# Tuning a minibinder against a Saccostrea lectin

The target is C-type lectin domain family 4 member G-like, from Saccostrea.

Target sequence: MVCLLNTRFLEERDGWKFFGNYKACESGWYPFAGHCYYLNETKVTWKAAKTQCTVQNSYLVEVNSAKEYKWISEMFLSENGNGNNTLITTTWIGARRKNDNVTWVQSNEPVLQSWVASSLDGRGNCVFMKYTGHWIDVSCGSAKHLHASVCEKMV

Starting binder: MSEKMDDVLFMLVVMTQRYQLLLSKASSLEEKREVIRNYLAKRNKYIEKNIKTYEELLAYSEKNPEVKEELEYQKAYREKAKKILQ

Predicted starting complex, target first:
Amino acid sequence: MVCLLNTRFLEERDGWKFFGNYKACESGWYPFAGHCYYLNETKVTWKAAKTQCTVQNSYLVEVNSAKEYKWISEMFLSENGNGNNTLITTTWIGARRKNDNVTWVQSNEPVLQSWVASSLDGRGNCVFMKYTGHWIDVSCGSAKHLHASVCEKMV
Amino acid sequence: MSEKMDDVLFMLVVMTQRYQLLLSKASSLEEKREVIRNYLAKRNKYIEKNIKTYEELLAYSEKNPEVKEELEYQKAYREKAKKILQ
């Protein structure tokens, strides 16, 4: 049972075909579209989450397309944790507000095609994403706002 | 036509990646079995939801070999999963 299910889908056709020239990410990182992604389940401030990614030679995830948005959501987010196999309900993302403009910290590109249903309304300068698809801005360093995070790096 | 197949494959791949992540976190045989059962159940529901879409595509595309091959593969996988879930 386990042997048949662990390898066939990714190794034989569907994963290789869909993700193109697949390069193995290091252990614990998962590939999508030329990048590798790592889940930090510990809830921390945005500033701490950014540091956790930097220590791993990576950056807080930057959402550059609807497909990337959908992949992150399906891969890491869930409504709630039933049983032992829960993941996260929220994740910090690598967006920050400067002078009323929200930009991606690593790329310095504007966040123009936001996939949010609700407000980046100026309540804070740092952004997290919920399993519902909403993006919410909050304080970057307040212990009142603690979330998990996803790190990203190039293959 | 290939866009609809690509969408189905996209979801199957990410479900499989998530399954691999959850499996890597499971520490006991019981936890691993639960992860496997949940994955197979979710995958089968997704295929059942989309199997009519594949059959309709085959009817319109008239012998598209990529769609036909994919449909047959997913049906066979679903039957194996049903036996495991029994």
């Amino acid at each position: 049972m386990v042997c048949l299910l662990n390898t066939r889908f990714l190794e034989e056709r569907d994963g290789w075909k869909f993700f193109g020239n697949y390069k193995a990410c290091e252990s614990g990182w998962y590939p999508f579209a030329g990048h590798c992604y790592y889940l930090n389940e510990t809830k921390v401030t945005w500033k701490a989450a950014k540091t956790q990614c930097t220590v791993q030679n990576s950056y807080l995830v930057e959402v550059n397309s609807a497909k990337e948005y959908k992949w992150i959501s399906e891969m890491f987010l869930s409504e709630n944790g039933n049983g032992n196999n829960t993941l996260i309900t929220t994740t910090w993302i690598g967006a920050r507000r400067k002078n009323d403009n929200v930009t991606w910290v690593q790329s310095n590109e504007p966040v123009l095609q936001s996939w949010v249903a609700s407000s980046l309304d100026g309540r804070g300068n740092c952004v997290f994403m919920k399993y519902t698809g909403h993006w919410i801005d909050v304080s970057c360093g307040s212990a009142k706002h603690l979330h998990a995070s996803v790190c990203e790096k190039m293959v | 036509m290939s866009e609809k197949m690509d969408d189905v494959l996209f979801m199957l791949v990410v479900m499989t990646q998530r399954y691999q992540l959850l499996l890597s976190k499971a520490s006991s045989l019981e936890e691993k079995r639960e992860v496997i059962r949940n994955y197979l159940a979710k995958r089968n529901k997704y295929i059942e939801k989309n199997i009519k879409t594949y059959e309709e595509l085959l009817a319109y595309s008239e012998k598209n070999p990529e769609v036909k091959e994919e449909l047959e593969y997913q049906k066979a996988y679903r039957e194996k999963a049903k036996k495991i879930l029994q």

Every structure and binding outcome here comes from computation rather than experiment.

## 1. What do V13A and K25R do together?

Result: The modelled interaction gets weaker, so the starting design remains the parent.

On binder helix 1, R25 keeps lysine's salt bridge to target E41 and adds a hydrogen bond to the target's T86 backbone. The smaller A13 meets target F19 as the pose shifts. These contacts don't explain the decline.

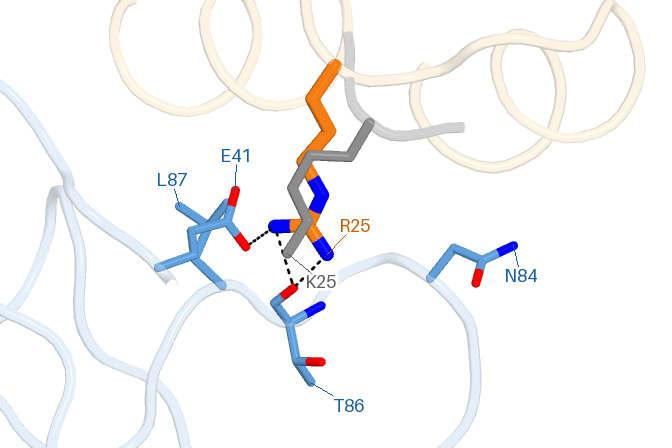
K25R near target E41, T86 and L87, with the old side chain gray, the new one orange and target residues blue. Only one of the repeated predictions is pictured each time, with dashes for its possible hydrogen bonds; some don't hold up in repeat predictions, and the text doesn't count them.

## 2. What happens with R18P?

Result: The mutation is predicted to destabilize the complex severely.

The parent's R18 hydrogen-bonds to the backbone of target E74, M75 and L77. Proline cannot donate those bonds and tends to break helices, which may be why no reliable pose emerges.

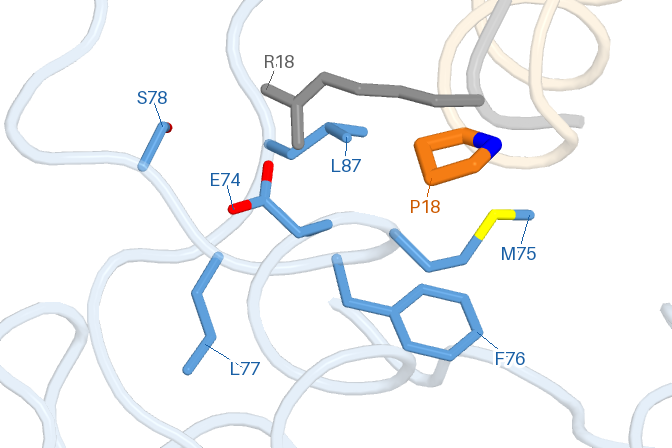
R18P laid onto the parent's pose, near target E74, M75 and L77.

## 3. How does Q20H with L21G fare?

Result: This candidate underperforms badly in silico.

Binder Q20 only grazes target Y30, whereas L21 sits against target Y30, M75, F76 and L87. Glycine offers that hydrophobic patch no side chain. This is the likelier cause, though the mutations come together and the model cannot place the binder confidently.

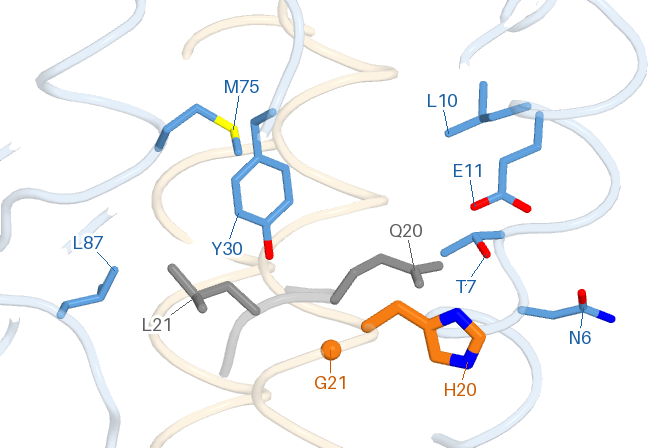
Q20H and L21G near target Y30, M75 and L87.

## 4. What is the effect of E31D?

Result: The modelled interface is about as good as before, and the parent stays.

On helix 2, the shorter acid keeps its contact with target N84 and adds a hydrogen bond to it. The pose shifts, and binder R18 loses its bond to the target's E74 backbone, so gain and loss may cancel.

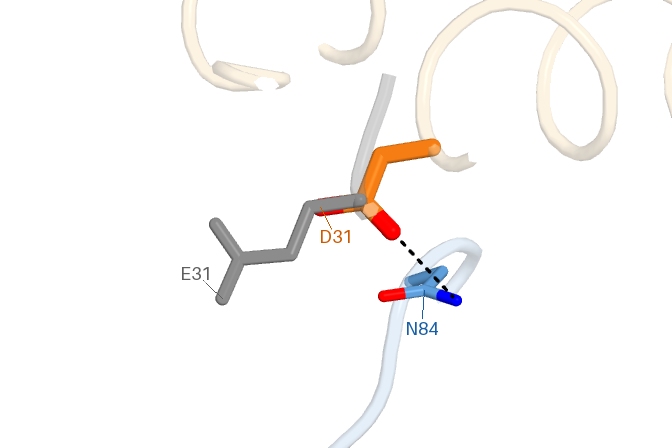
E31D beside target N84.

## 5. What comes of D6Y, L12M and R18W?

Result: The trio is predicted to impair binding sharply.

Binder D6 and L12 have no stable target contacts in the parent, so suspicion falls on R18W. Tryptophan, like proline, cannot reproduce arginine's spread of hydrogen bonds to the target backbone. With no trustworthy pose, that remains an inference.

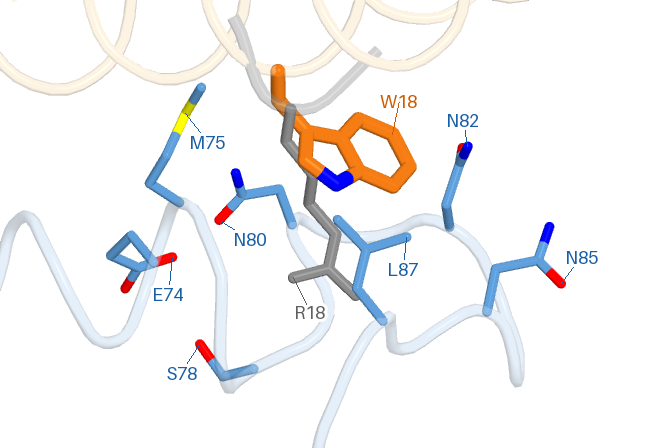
R18W near target E74, M75, S78 and L87.

## 6. How do L12A and L21I compare with the parent?

Result: The modelled interface deteriorates.

Binder A12 only brushes target L10. I21 still touches target Y30, M75 and L87 but misses F76, and binder Q17 stops packing against target W71 as the pose shifts. Isoleucine branches closer to the backbone than leucine and may fill this patch less well.

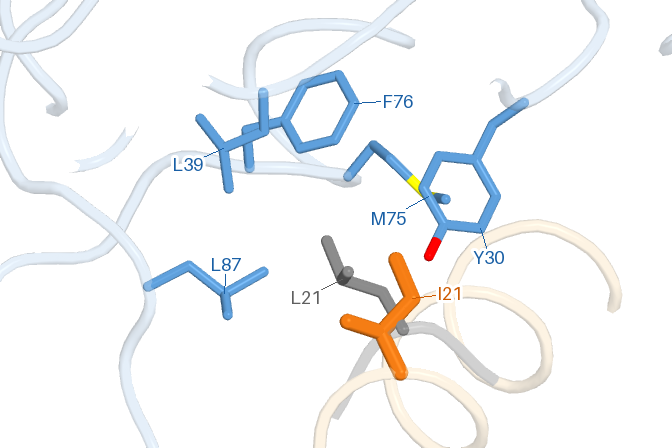
L21I near target Y30, M75, F76 and L87.

## 7. What does L40Y do?

Result: Predicted binding is essentially unchanged, and the parent is kept.

L40, on binder helix 2, has no lasting contact with the target. The larger tyrosine just skims target T7, apparently too little to matter.

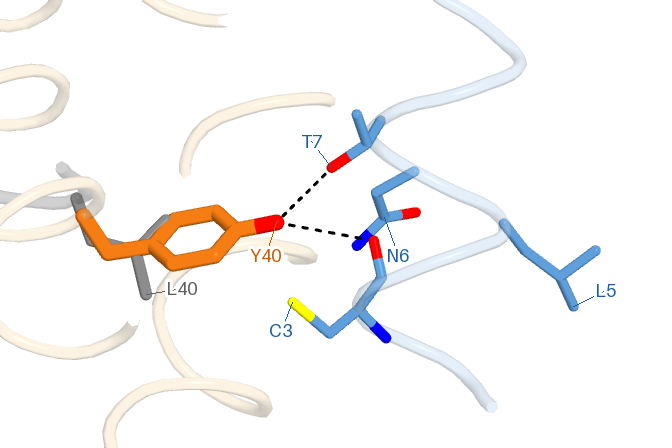
L40Y near target L5, N6 and T7.

## 8. What follows from L21W and L23H?

Result: The modelled interaction gets much weaker.

Binder position 23 stays off the interface. W21 keeps target Y30, M75 and F76 and reaches L39, but loses L87. In the shifted pose, binder L22 leaves target N85 and L87, and binder R18 loses its bond to target E74. The bulky ring may pry this end of the helix out of place.

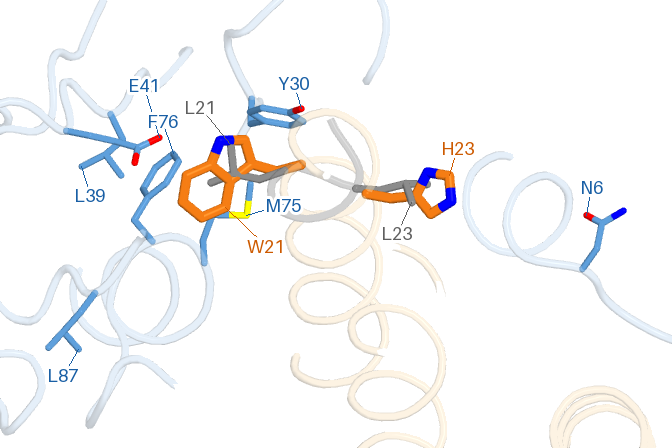
L21W and L23H near target Y30, L39, M75, F76 and L87.

## 9. How does L21I fare with L22K?

Result: The pair is predicted to destabilize the complex greatly.

The parent's L22 rests against target N85 and L87, and lysine would bring a charge to that partly hydrophobic spot. The drop exceeds candidate 6's, which also carries L21I, hinting that L22K adds a cost. The pose is too uncertain to show how.

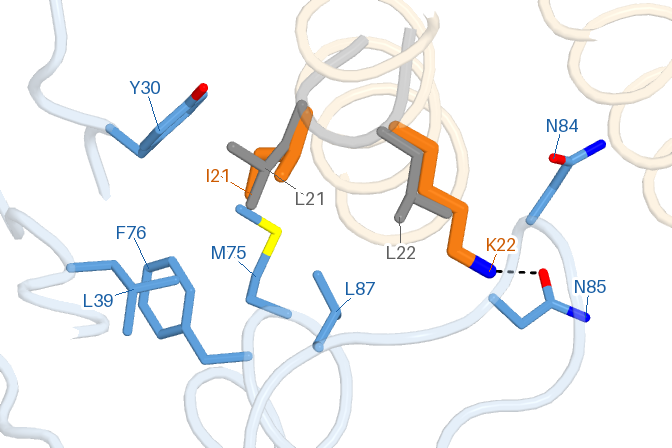
L21I and L22K near target Y30, M75, N85 and L87.

## 10. What do E3K and Q17R change?

Result: This candidate outperforms in silico and becomes the parent.

Binder R17 still lies against target W71 and M75, but gives up glutamine's hydrogen bonds to W71 and the P31 backbone. Binder K3 lands near target K67, a like charge. Neither looks helpful, but the pose shifts and binder D6 gains a salt bridge to K67, which may contribute.

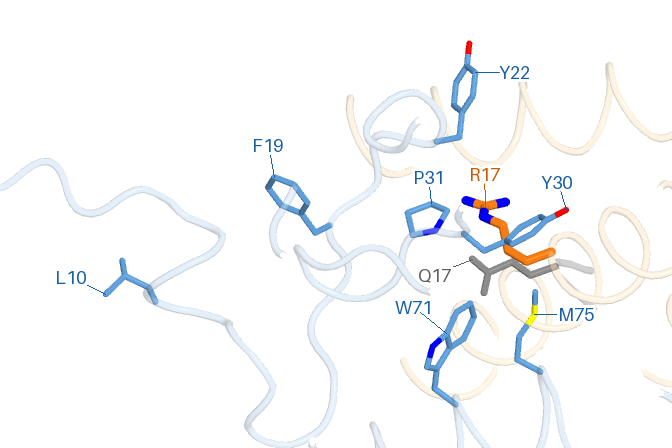
Q17R near target Y30, P31, W71 and M75.

## 11. What happens with L9F, R33K and I36T?

Result: The modelled interface improves, and all three mutations carry forward.

Binder L9 touches target F18, while its replacement F9 meets neighboring F19. Binder Q20 also settles against target Y30. Positions 33 and 36, on helix 2, stay clear of the target. Aromatic packing by the new ring is a plausible explanation, but L9F is never tested alone.

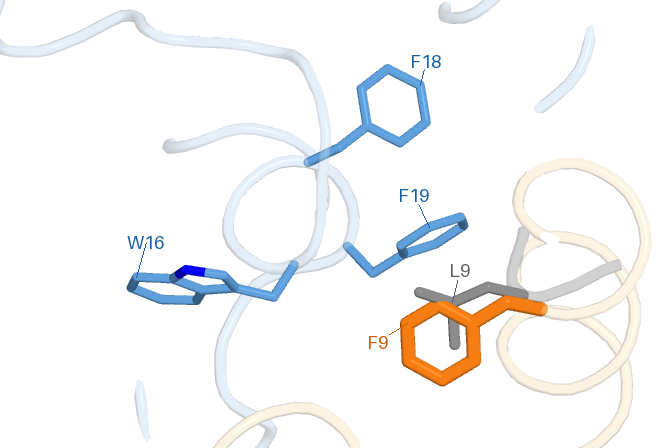
L9F near target W16, F18 and F19.

## 12. What about V14M, K25V and E31S?

Result: The modelled interface deteriorates drastically.

In the parent, binder V14 nestles against target W71, E74 and M75, K25 pairs with target E41, and E31 touches target N84. Methionine may crowd the first site, valine cannot form the salt bridge, and serine has less reach. No dependable pose emerges to separate these effects.

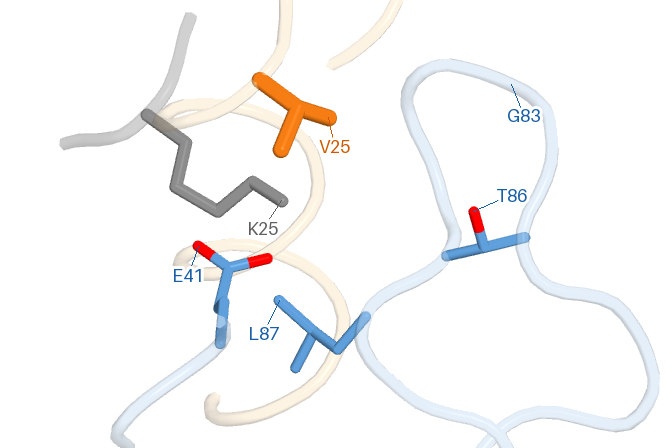
K25V laid onto the parent's pose, near target E41, T86 and L87.

## 13. What is the effect of N38Q?

Result: The mutation is predicted to impair binding heavily.

On helix 2, the longer amide keeps its contact with target N85 and adds a hydrogen bond. But the pose shifts: binder R17 leaves target Y22, binder Q20 leaves target Y30, and binder D7 replaces D6 as the partner of target K67. These exchanges don't readily explain so large a drop.

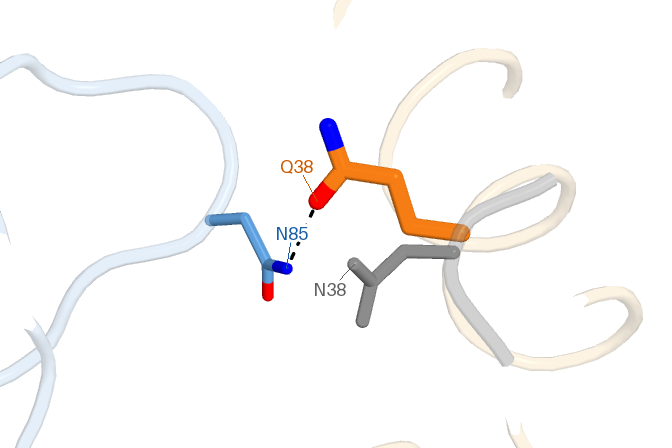
N38Q beside target N85, with the old binder laid onto the new pose.

## 14. How do Q20K, E34K and Y73E perform?

Result: They underperform the parent in silico.

Binder K20 keeps target Y30 and adds Y22, which position 73 on helix 3 still touches as glutamate. K34, however, loses the parent's hydrogen bond to target N84, and binder E31 and V35 leave N84 too. Helix 2's looser hold on this loop may account for the decline.

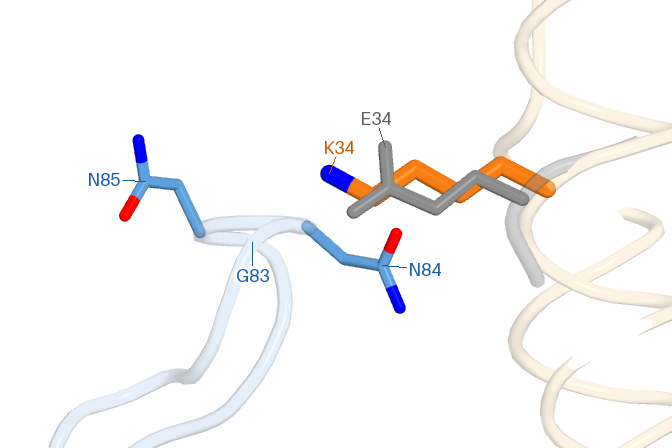
E34K near target G83, N84 and N85.

## 15. What does F10D do?

Result: The modelled interaction becomes far weaker.

Binder F10 lies against target F32, K67, K70 and W71. Aspartate might seem suited to the lysines, but the model finds no convincing pose. The site probably needs a ring against its aromatics and lysine stems more than it needs an opposite charge.

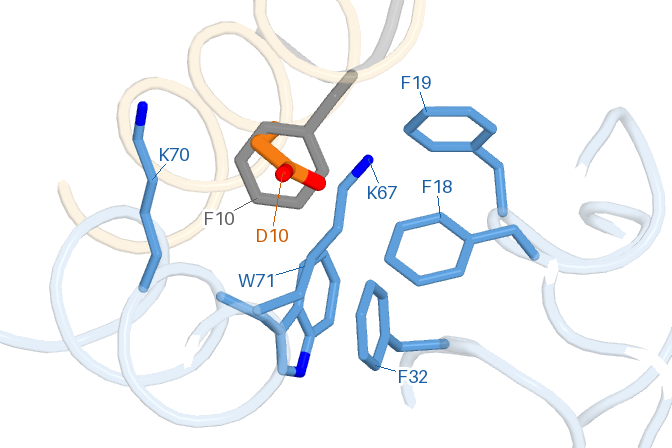
F10D laid onto the parent's pose, near target F32, K67, K70 and W71.

## 16. What comes of R17Q?

Result: The mutation is predicted to stabilize the complex and is kept.

Binder Q17 gives up arginine's contacts with target Y22 and Y30 but restores the hydrogen bonds to target W71 and the P31 backbone. Binder D7 also gains a salt bridge to target K67. The amide appears to suit this site better, suggesting that candidate 10 advanced despite Q17R.

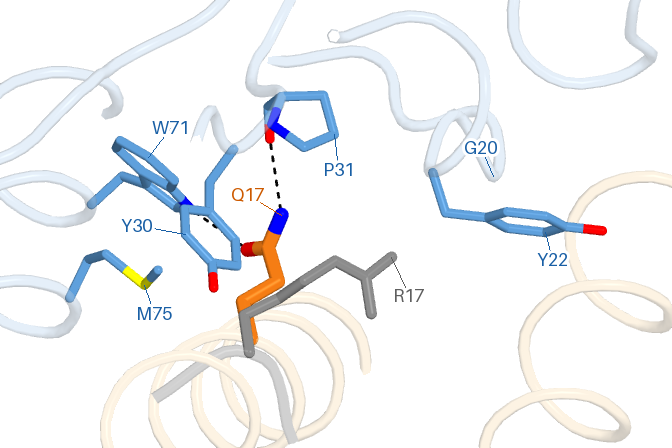
R17Q near target Y22, Y30, P31, W71 and M75.

## The final design

Candidate 16 is the best overall, carrying E3K, L9F, R33K and I36T. Its modelled interface is confident, and it is predicted to bind far better than the starting design.

Final binder: MSKKMDDVFFMLVVMTQRYQLLLSKASSLEEKKEVTRNYLAKRNKYIEKNIKTYEELLAYSEKNPEVKEELEYQKAYREKAKKILQ

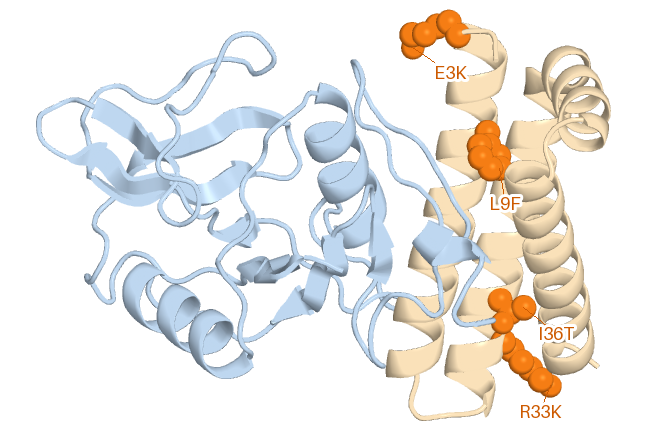
The final complex, with the target pale blue, the binder pale orange and side chains that differ from the start as orange spheres.

## What does this target want from a binder?

The predictions favor an interface carried by binder helix 1, with a hydrophobic core. That means an aromatic ring at position 10 against target F32 and W71, a compact residue at 14 against target W71 and M75, and leucines at 21 and 22 reaching target L87. Position 21 looks sensitive to shape, since every candidate with glycine, isoleucine or tryptophan there falls behind, though each carries another mutation. F9 beside target W16 and F18 is also compatible with the best prediction.

Around that core, the models favor glutamine at 17 for target P31 and W71, arginine at 18 for the target's E74, M75 and L77 backbone, and lysine at 25 for target E41. Binder D6 and D7 pair with target K67, while E34 and N38 on helix 2 seem worth keeping for the target's N84–N85 loop.

The predictions argue against an acid at 10, proline or tryptophan at 18, and probably a charge at 22. They also caution against trusting an added hydrogen bond: candidates 1, 4 and 13 each gain one, and none is predicted to improve binding.